# Chemistry at a mixed nonpolar and acidic site on an archaeal rRNA-modifying enzyme

## The site and the starting binder

The target is an archaeal 16S rRNA aminocarboxypropyltransferase, an enzyme that modifies ribosomal RNA; the chain used here may be one domain of it.

Target sequence: MECHVRYEGDDDPEKCTARKLARFDLVALHNSARETPSGIVLDPHAEQALSPADRRDADNRVVALDCSWETADAERFSLRGPHRALPFLVAANPVNYGTPFQLTTAEALAGACCVLGERDVAETLLSKFRWGHTFLELNDEPLRRYAACADSAEVVAVQSEYLADAD

The site poses a mixed chemical problem. One part is nonpolar, with L86, F88, P100, F101, L163 and A166 of the target offering greasy and aromatic surface. Around it lie the acids E47, D151 and D167, along with stretches of exposed backbone at P44 to A46 and at S152 and A153. A binder has to bury nonpolar groups in one place and satisfy charge and hydrogen bonds in another, all in a single pose.

The starting binder is a 66-residue miniprotein whose three strands and one helix share the contact surface.

Starting binder sequence: RFRRRRRRWRLVGVRPVKADPDSGAVVTRAILYNPELGTHQSLLFPGDEPEAARRARRFIRRFLNR

This is the structural model for those sequences.
Amino acid sequence: MECHVRYEGDDDPEKCTARKLARFDLVALHNSARETPSGIVLDPHAEQALSPADRRDADNRVVALDCSWETADAERFSLRGPHRALPFLVAANPVNYGTPFQLTTAEALAGACCVLGERDVAETLLSKFRWGHTFLELNDEPLRRYAACADSAEVVAVQSEYLADAD
Amino acid sequence: RFRRRRRRWRLVGVRPVKADPDSGAVVTRAILYNPELGTHQSLLFPGDEPEAARRARRFIRRFLNR
């Protein structure tokens, strides 16, 4: 599984997880949607949840967005490939610890790799962060269950159990 | 307190969508929006639009707007 990031390049390097991963040659950064290769686009606004069925359409690539929302909105349809929303996952990063959906780029890529059956890639990405192992621990059960789903409908059904249990 | 209000997620729509292109399964997409962040987030629910709206508003209150 190749990991790619549409990257604007405007962030503090110490705080940007995508830049850290690129320094370790674990992701490729791209300065425009046109230069970004086709793959599964992780898009929180997407109409379809990511599922194991998406592996057939991935070109063995996952694409994350690490840019301003203005840039993401302007470029959303220029990114080639299916757009998918990650299912319910909680952040382990220090800024958003325990918060649903507020993932760093590294967590988003790792979560996607887990759902697509590439947990070893996720572990490698997260190994670069002190909190990285905690992401897999916090989300261990849901990630295993999402990876066992046949399609997006099953992922949504599994997710709904965690939305209810949040009580 | 204005700083406490910067996490002002709100429900801006609910729509039926196909869960998968090949299946007949339909789910409901709740569209959440945070105007201070400029961010949208989809939440997908297996139930109908009224149920999805109720669950999305509860989720926003309990987890996003805390």

Every structure and every outcome below is computed by a structure prediction model, and none has been tested at the bench. Each mutant is compared with the running best, which is at first the starting binder; a change is carried forward only when the text says so.

## The strand 1–2 loop, the strand 3 exit and the helix end

The mutant bearing A25→L is predicted to underperform the running best by a wide margin. A25 sits in the loop before strand 2 and makes only slight contact with the target's A153. L25 packs against A153 more fully, but the whole pose shifts: binder residue A19 loses its contacts with S152 and A153, and D20 no longer packs on D151. S42 gains a hydrogen bond to H45. The likely reason for the loss is that the larger side chain crowds a close-fitting loop. The change is dropped.

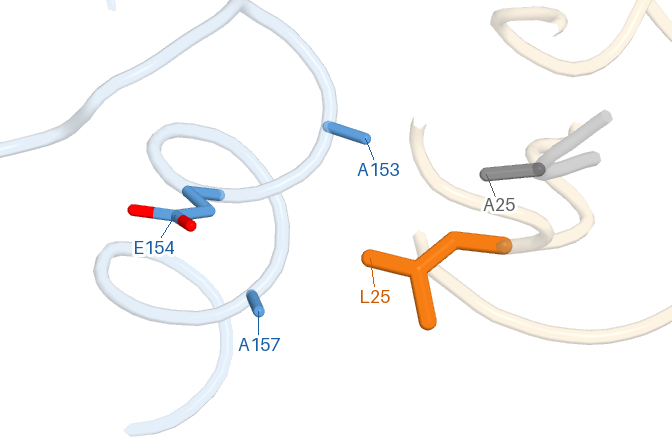
Close-up of A25→L, with the old side chain in gray, the new one in orange and target residues A153, E154 and A157 in blue. The close-ups each come from a single predicted structure, whose polar contacts are dashed; the text goes by what most predictions agree on, which may be fewer bonds.

F63→L, predicted call: worse. F63 lies near the end of the helix, packed on the target's P100 and A166. L63 keeps only glancing contacts, with F88, P100, Y162 and L163. Binder residue L64 now packs on P100, but D20 loses its packing on S152, and hydrogen bonds from R29 and S42 to H45 disappear. Leucine is smaller than phenylalanine and probably fills this spot less well. F63 stays.

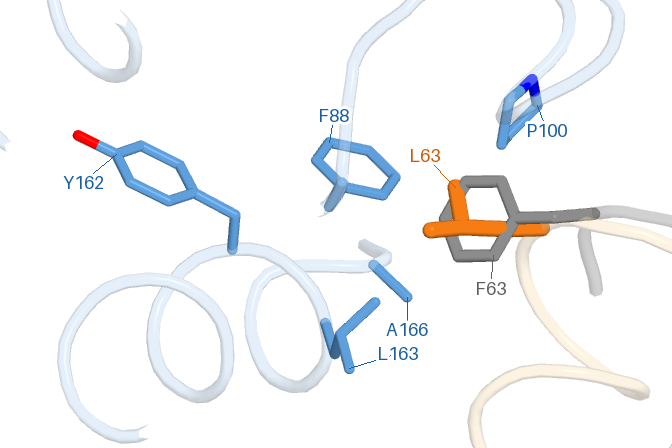
Close-up of F63→L beside target residues F88, P100, Y162, L163 and A166.

What P46→V is predicted to do to binding is weaken it. P46 follows strand 3 and packs on the target's S160. V46 packs on V156 instead, and A19 and D20 again lose contacts with S152, A153 and D151. Trading the rigid proline for a flexible residue may loosen the loop, though the contacts alone cannot prove it. P46 is retained.

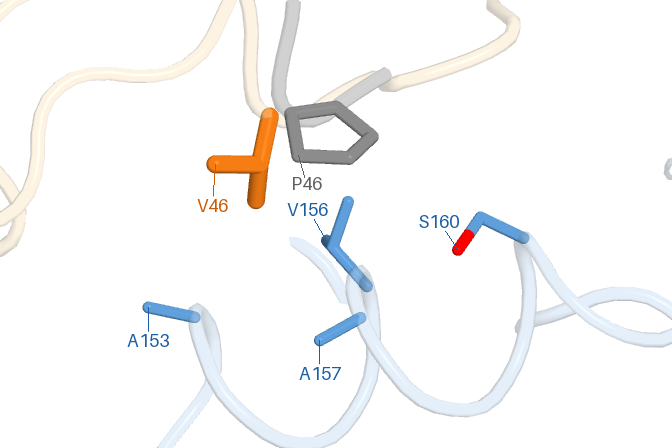
Close-up of P46→V beside target residues A153, V156, A157 and S160.

After F63→N, the binder is predicted to hold on to the target more tightly than the running best does. F63 packs on P100 and A166; N63 keeps A166 and gives up P100. Contacts alone do not explain a gain that comes with less packing. One inference, consistent with the poor showing of leucine here, is that a small polar side chain suits this edge of the site better than a nonpolar one that is only partly buried. N63 joins the running best.

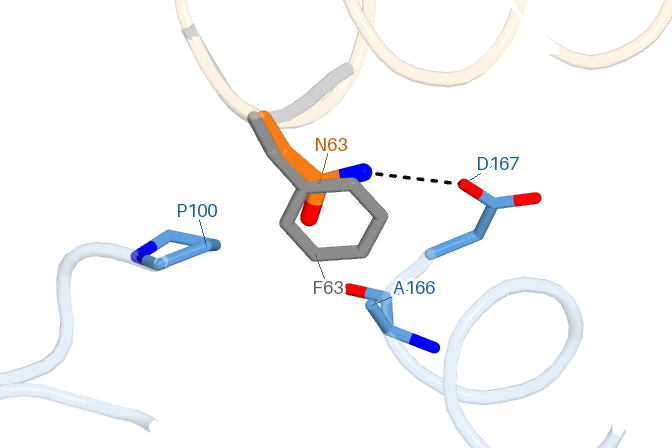
Close-up of F63→N beside target residues P100, A166 and D167.

## Strand 2 and the turn into strand 3

When I31→L is applied, contact with the target should strengthen, according to the prediction. I31, on strand 2, has no steady target contact, whereas L31 lightly touches H45. Elsewhere the mutant loses L43's packing on L163 and R62's salt bridge with D167, so the listed contacts do not account for the improvement. L31 is carried forward with N63.

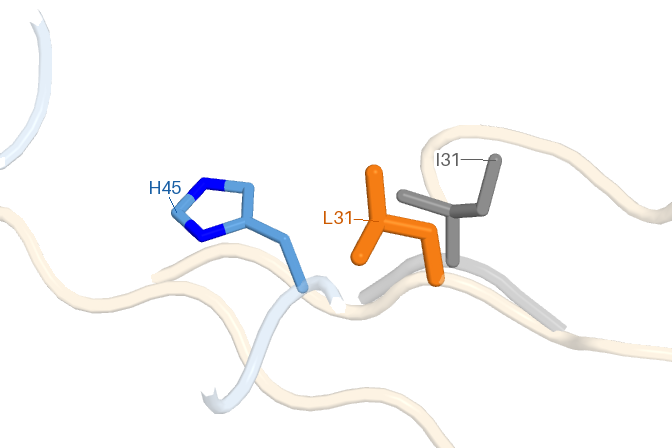
Close-up of I31→L beside target residue H45.

The predicted effect of T39→E on binding is neutral. T39 opens strand 3 and has no steady contact with the target in the running best. E39 only grazes Q102, and so slight a contact plausibly changes little. T39 remains.

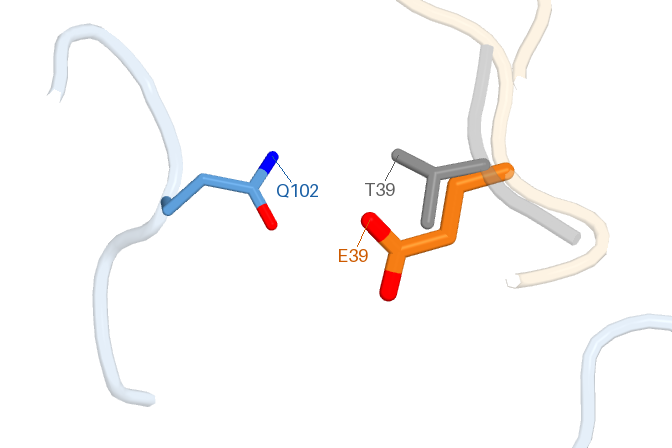
Close-up of T39→E beside target residue Q102.

The mutant bearing L37→T is predicted to perform like the running best. L37 lies in the loop between strands 2 and 3 and makes marginal contact with the target's Q102; T37 makes an equally marginal one with W69. Swapping one weak contact for another fits the flat result. L37 is kept.

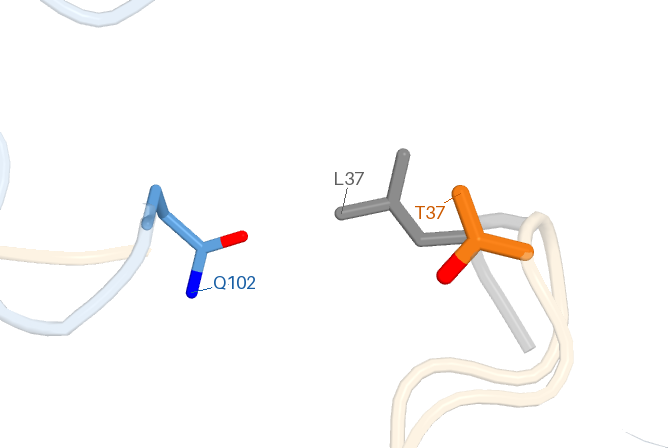
Close-up of L37→T beside target residue Q102.

## Strand 1 and the N-terminal segment

K18→N, predicted call: much worse. K18 is on strand 1, lightly touching the target's E47. N18 touches E47 and Q48 just as lightly, so the direct contact hardly changes. The larger loss is next door, where D20 gives up its hydrogen bonds to the backbone of S152 and A153 and its packing on S152. Losing a positive charge near E47 may also contribute. K18 stays.

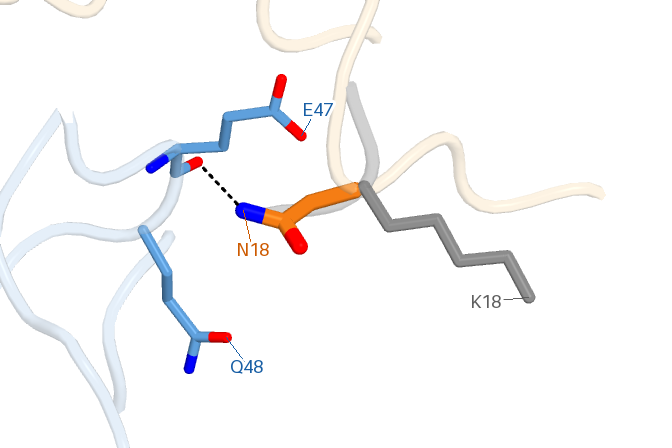
Close-up of K18→N beside target residues E47 and Q48.

What F2→W is predicted to do to binding is leave it as is. F2 belongs to the N-terminal loop, and neither phenylalanine nor tryptophan finds a steady partner on the target there. A larger aromatic ring has little to offer where nothing is in reach. F2 is left in place.

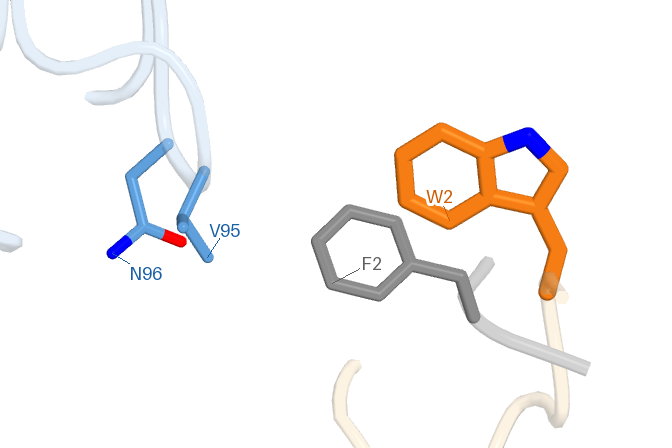
Close-up of F2→W beside target residues V95 and N96.

## Strand 3, the acidic edge and the loop beside D151

After L43→E, the binder is predicted to hold on to the target much more loosely than the running best does. L43, on strand 3, packs on the target's F101 in the nonpolar part of the site. E43 has no position the model can place with confidence. A negative charge is probably a poor match for aromatic and aliphatic surroundings. L43 is retained.

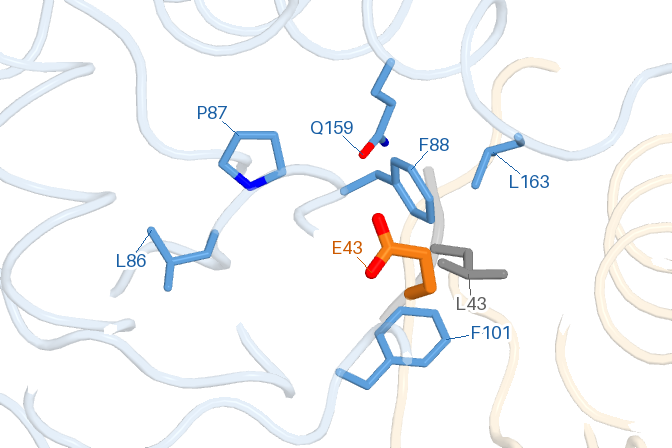
Close-up of L43→E beside target residues L86, P87, F88, F101, Q159 and L163.

When R29→D is applied, contact with the target should weaken, the model predicts. R29, on strand 2, hydrogen-bonds to the backbone of H45 and packs on E47. D29 gives up both and places a negative charge near the acidic E47. H40 and S42 also lose hydrogen bonds, to H45 and to the backbone of P44. Repulsion between like charges is a reasonable explanation. R29 stays.

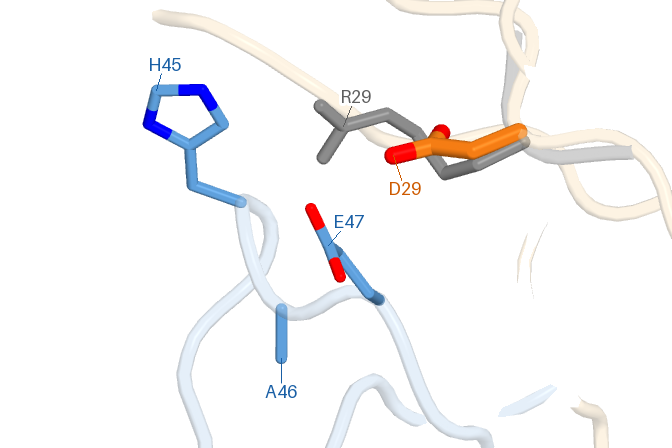
Close-up of R29→D beside target residues H45, A46 and E47.

The predicted effect of D20→M on binding is detrimental. D20, in the loop after strand 1, sits close to the target's D151, an apparent clash of like charges, yet it also hydrogen-bonds to the backbone of S152 and A153. M20 removes the charge and still packs on D151 and S152, but it cannot replace those hydrogen bonds. F59 and N63 also lose their packing on A166. The hydrogen bonds seem to be worth more than relief from the repulsion. D20 is kept.

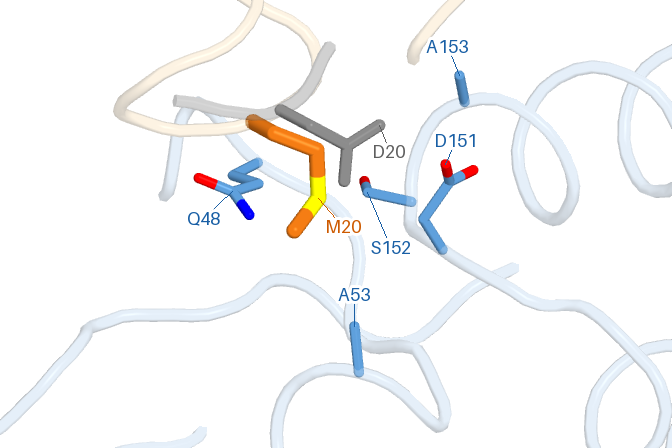
Close-up of D20→M beside target residues Q48, A53, D151, S152 and A153.

The mutant bearing H40→Y is predicted to perform like the running best. H40, on strand 3, packs on the target's H45 and hydrogen-bonds to it. Y40 loses the hydrogen bond but keeps the packing and adds W69. One aromatic ring replaces another, and the loss and gain may roughly cancel. H40 remains.

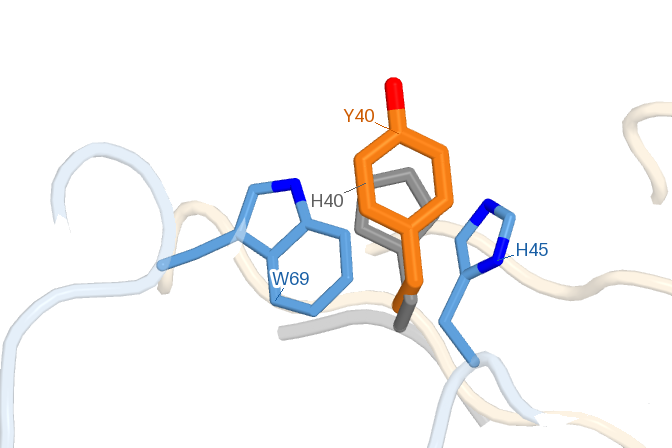
Close-up of H40→Y beside target residues H45 and W69.

R15→V, predicted call: worse. R15, on strand 1, forms a salt bridge with the target's E47. V15 has no steady target contact at all. An uncharged side chain cannot pair with the acid, which is probably what costs this mutant. R15 stays.

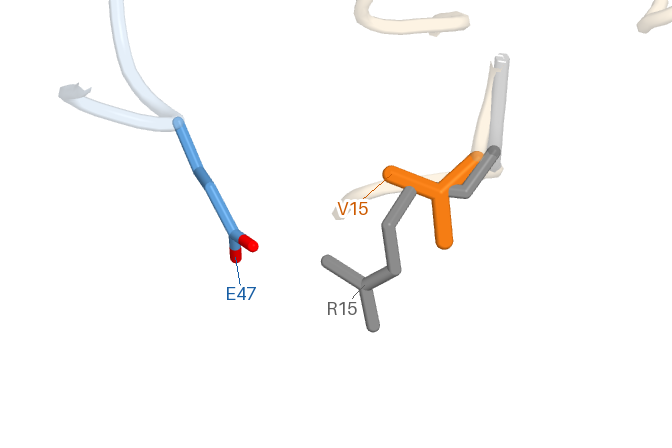
Close-up of R15→V beside target residue E47.

What R15→K is predicted to do to binding is leave it as is. K15 keeps the salt bridge with E47 and packs on it as well, while V27 loses its packing on V156. Set beside the valine mutant, this suggests that positive charge matters more here than the exact side chain. R15 is retained.

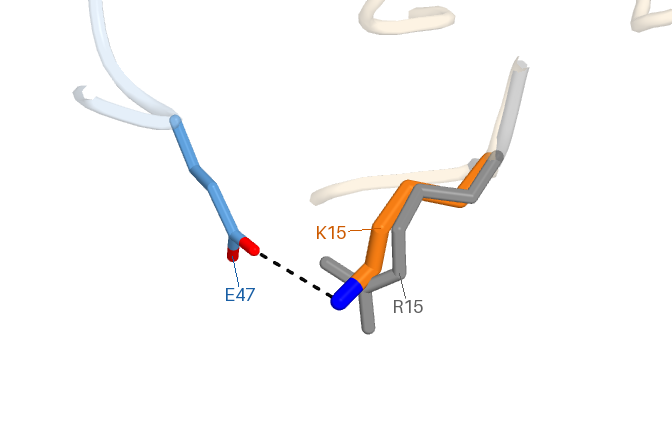
Close-up of R15→K beside target residue E47.

## The nonpolar center and its rim

After L44→F, the binder is predicted to hold on to the target more tightly than the running best does. L44, on strand 3, packs on E47, Q48, A49 and V156, and its backbone hydrogen-bonds to Q159. F44 keeps all of this and reaches A85 too. L43 gains packing on L163, while F59 and N63 lose theirs on A166. The larger nonpolar surface is the likely source of the gain. F44 joins L31 and N63 in the running best.

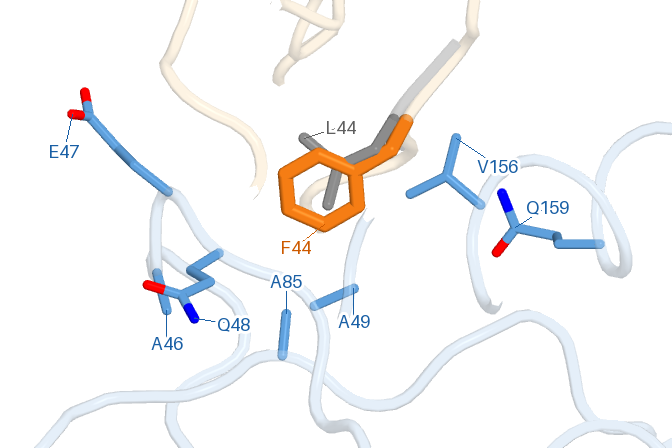
Close-up of L44→F beside target residues A46, E47, Q48, A49, A85, V156 and Q159.

When T39→E is applied to this updated binder, contact with the target should persist unchanged, by the model's estimate. T39 still has no steady partner, and E39 only brushes W69 and Q102. The rim of the site appears indifferent to this change in either background. T39 stays.

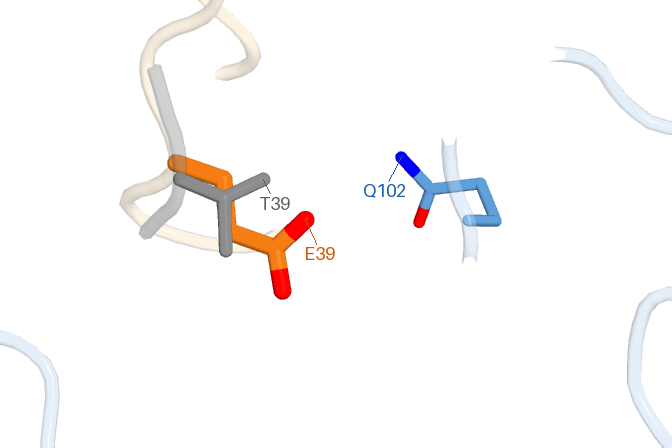
Close-up of T39→E in the updated binder, beside target residue Q102.

The predicted effect of F59→Y on binding is detrimental. F59, on the helix, packs on the target's F88, P100, F101 and L163. Y59 keeps only L163. Tyrosine's added hydroxyl is polar and probably sits poorly in such a nonpolar pocket. F59 is kept.

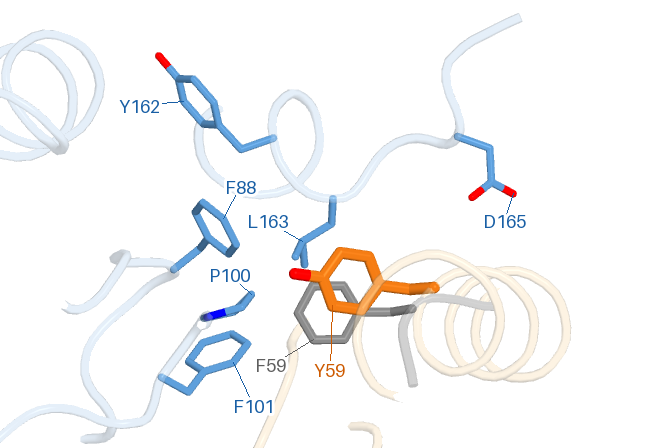
Close-up of F59→Y beside target residues F88, P100, F101, Y162, L163 and D165.

## The final binder

The overall best carries three changes from the start: I31→L, L44→F and F63→N. It is predicted to be far better than the starting binder, and the model is confident in its interface.

Final binder sequence: RFRRRRRRWRLVGVRPVKADPDSGAVVTRALLYNPELGTHQSLFFPGDEPEAARRARRFIRRNLNR

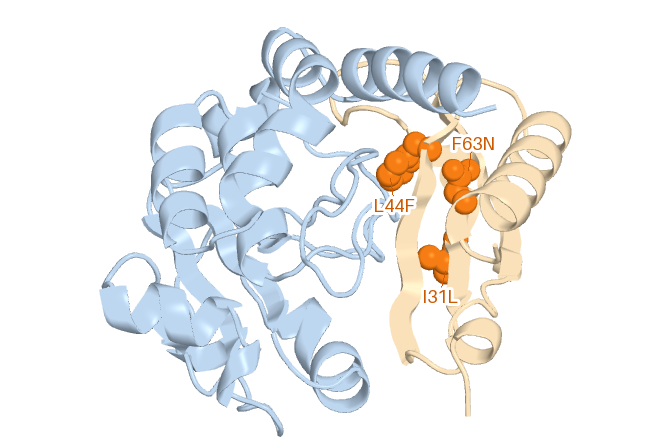
The whole final complex, with the target in pale blue, the binder in pale orange and the changed side chains at 31, 44 and 63 as orange spheres.

## What this target wants from a binder

The predictions favor a nonpolar center. Binder position 59 needs phenylalanine, since even tyrosine loses ground against F88, P100 and F101. Position 43 needs a nonpolar side chain facing F101 and L163, and a glutamate there is to be avoided. At position 44, phenylalanine is preferred to leucine.

Next to this center, the predictions favor positive charge facing E47. Position 15 accepts arginine or lysine but not valine, and position 29 calls for arginine rather than aspartate. Lysine is preferred to asparagine at position 18, although much of that loss shows up at D20.

The loop beside D151 wants an aspartate at position 20 for its hydrogen bonds to the backbone of S152 and A153, despite the nearby acid. Bulk at position 25 is best avoided, and proline is preferred to valine at position 46; both of those changes also disturb the contacts of A19 and D20.

Two preferences are less well explained. Position 63 favors asparagine over phenylalanine, and phenylalanine over leucine, while position 31 favors leucine over isoleucine. Positions 2, 37, 39 and 40 tolerate the changes tried, so they offer freedom more than added grip.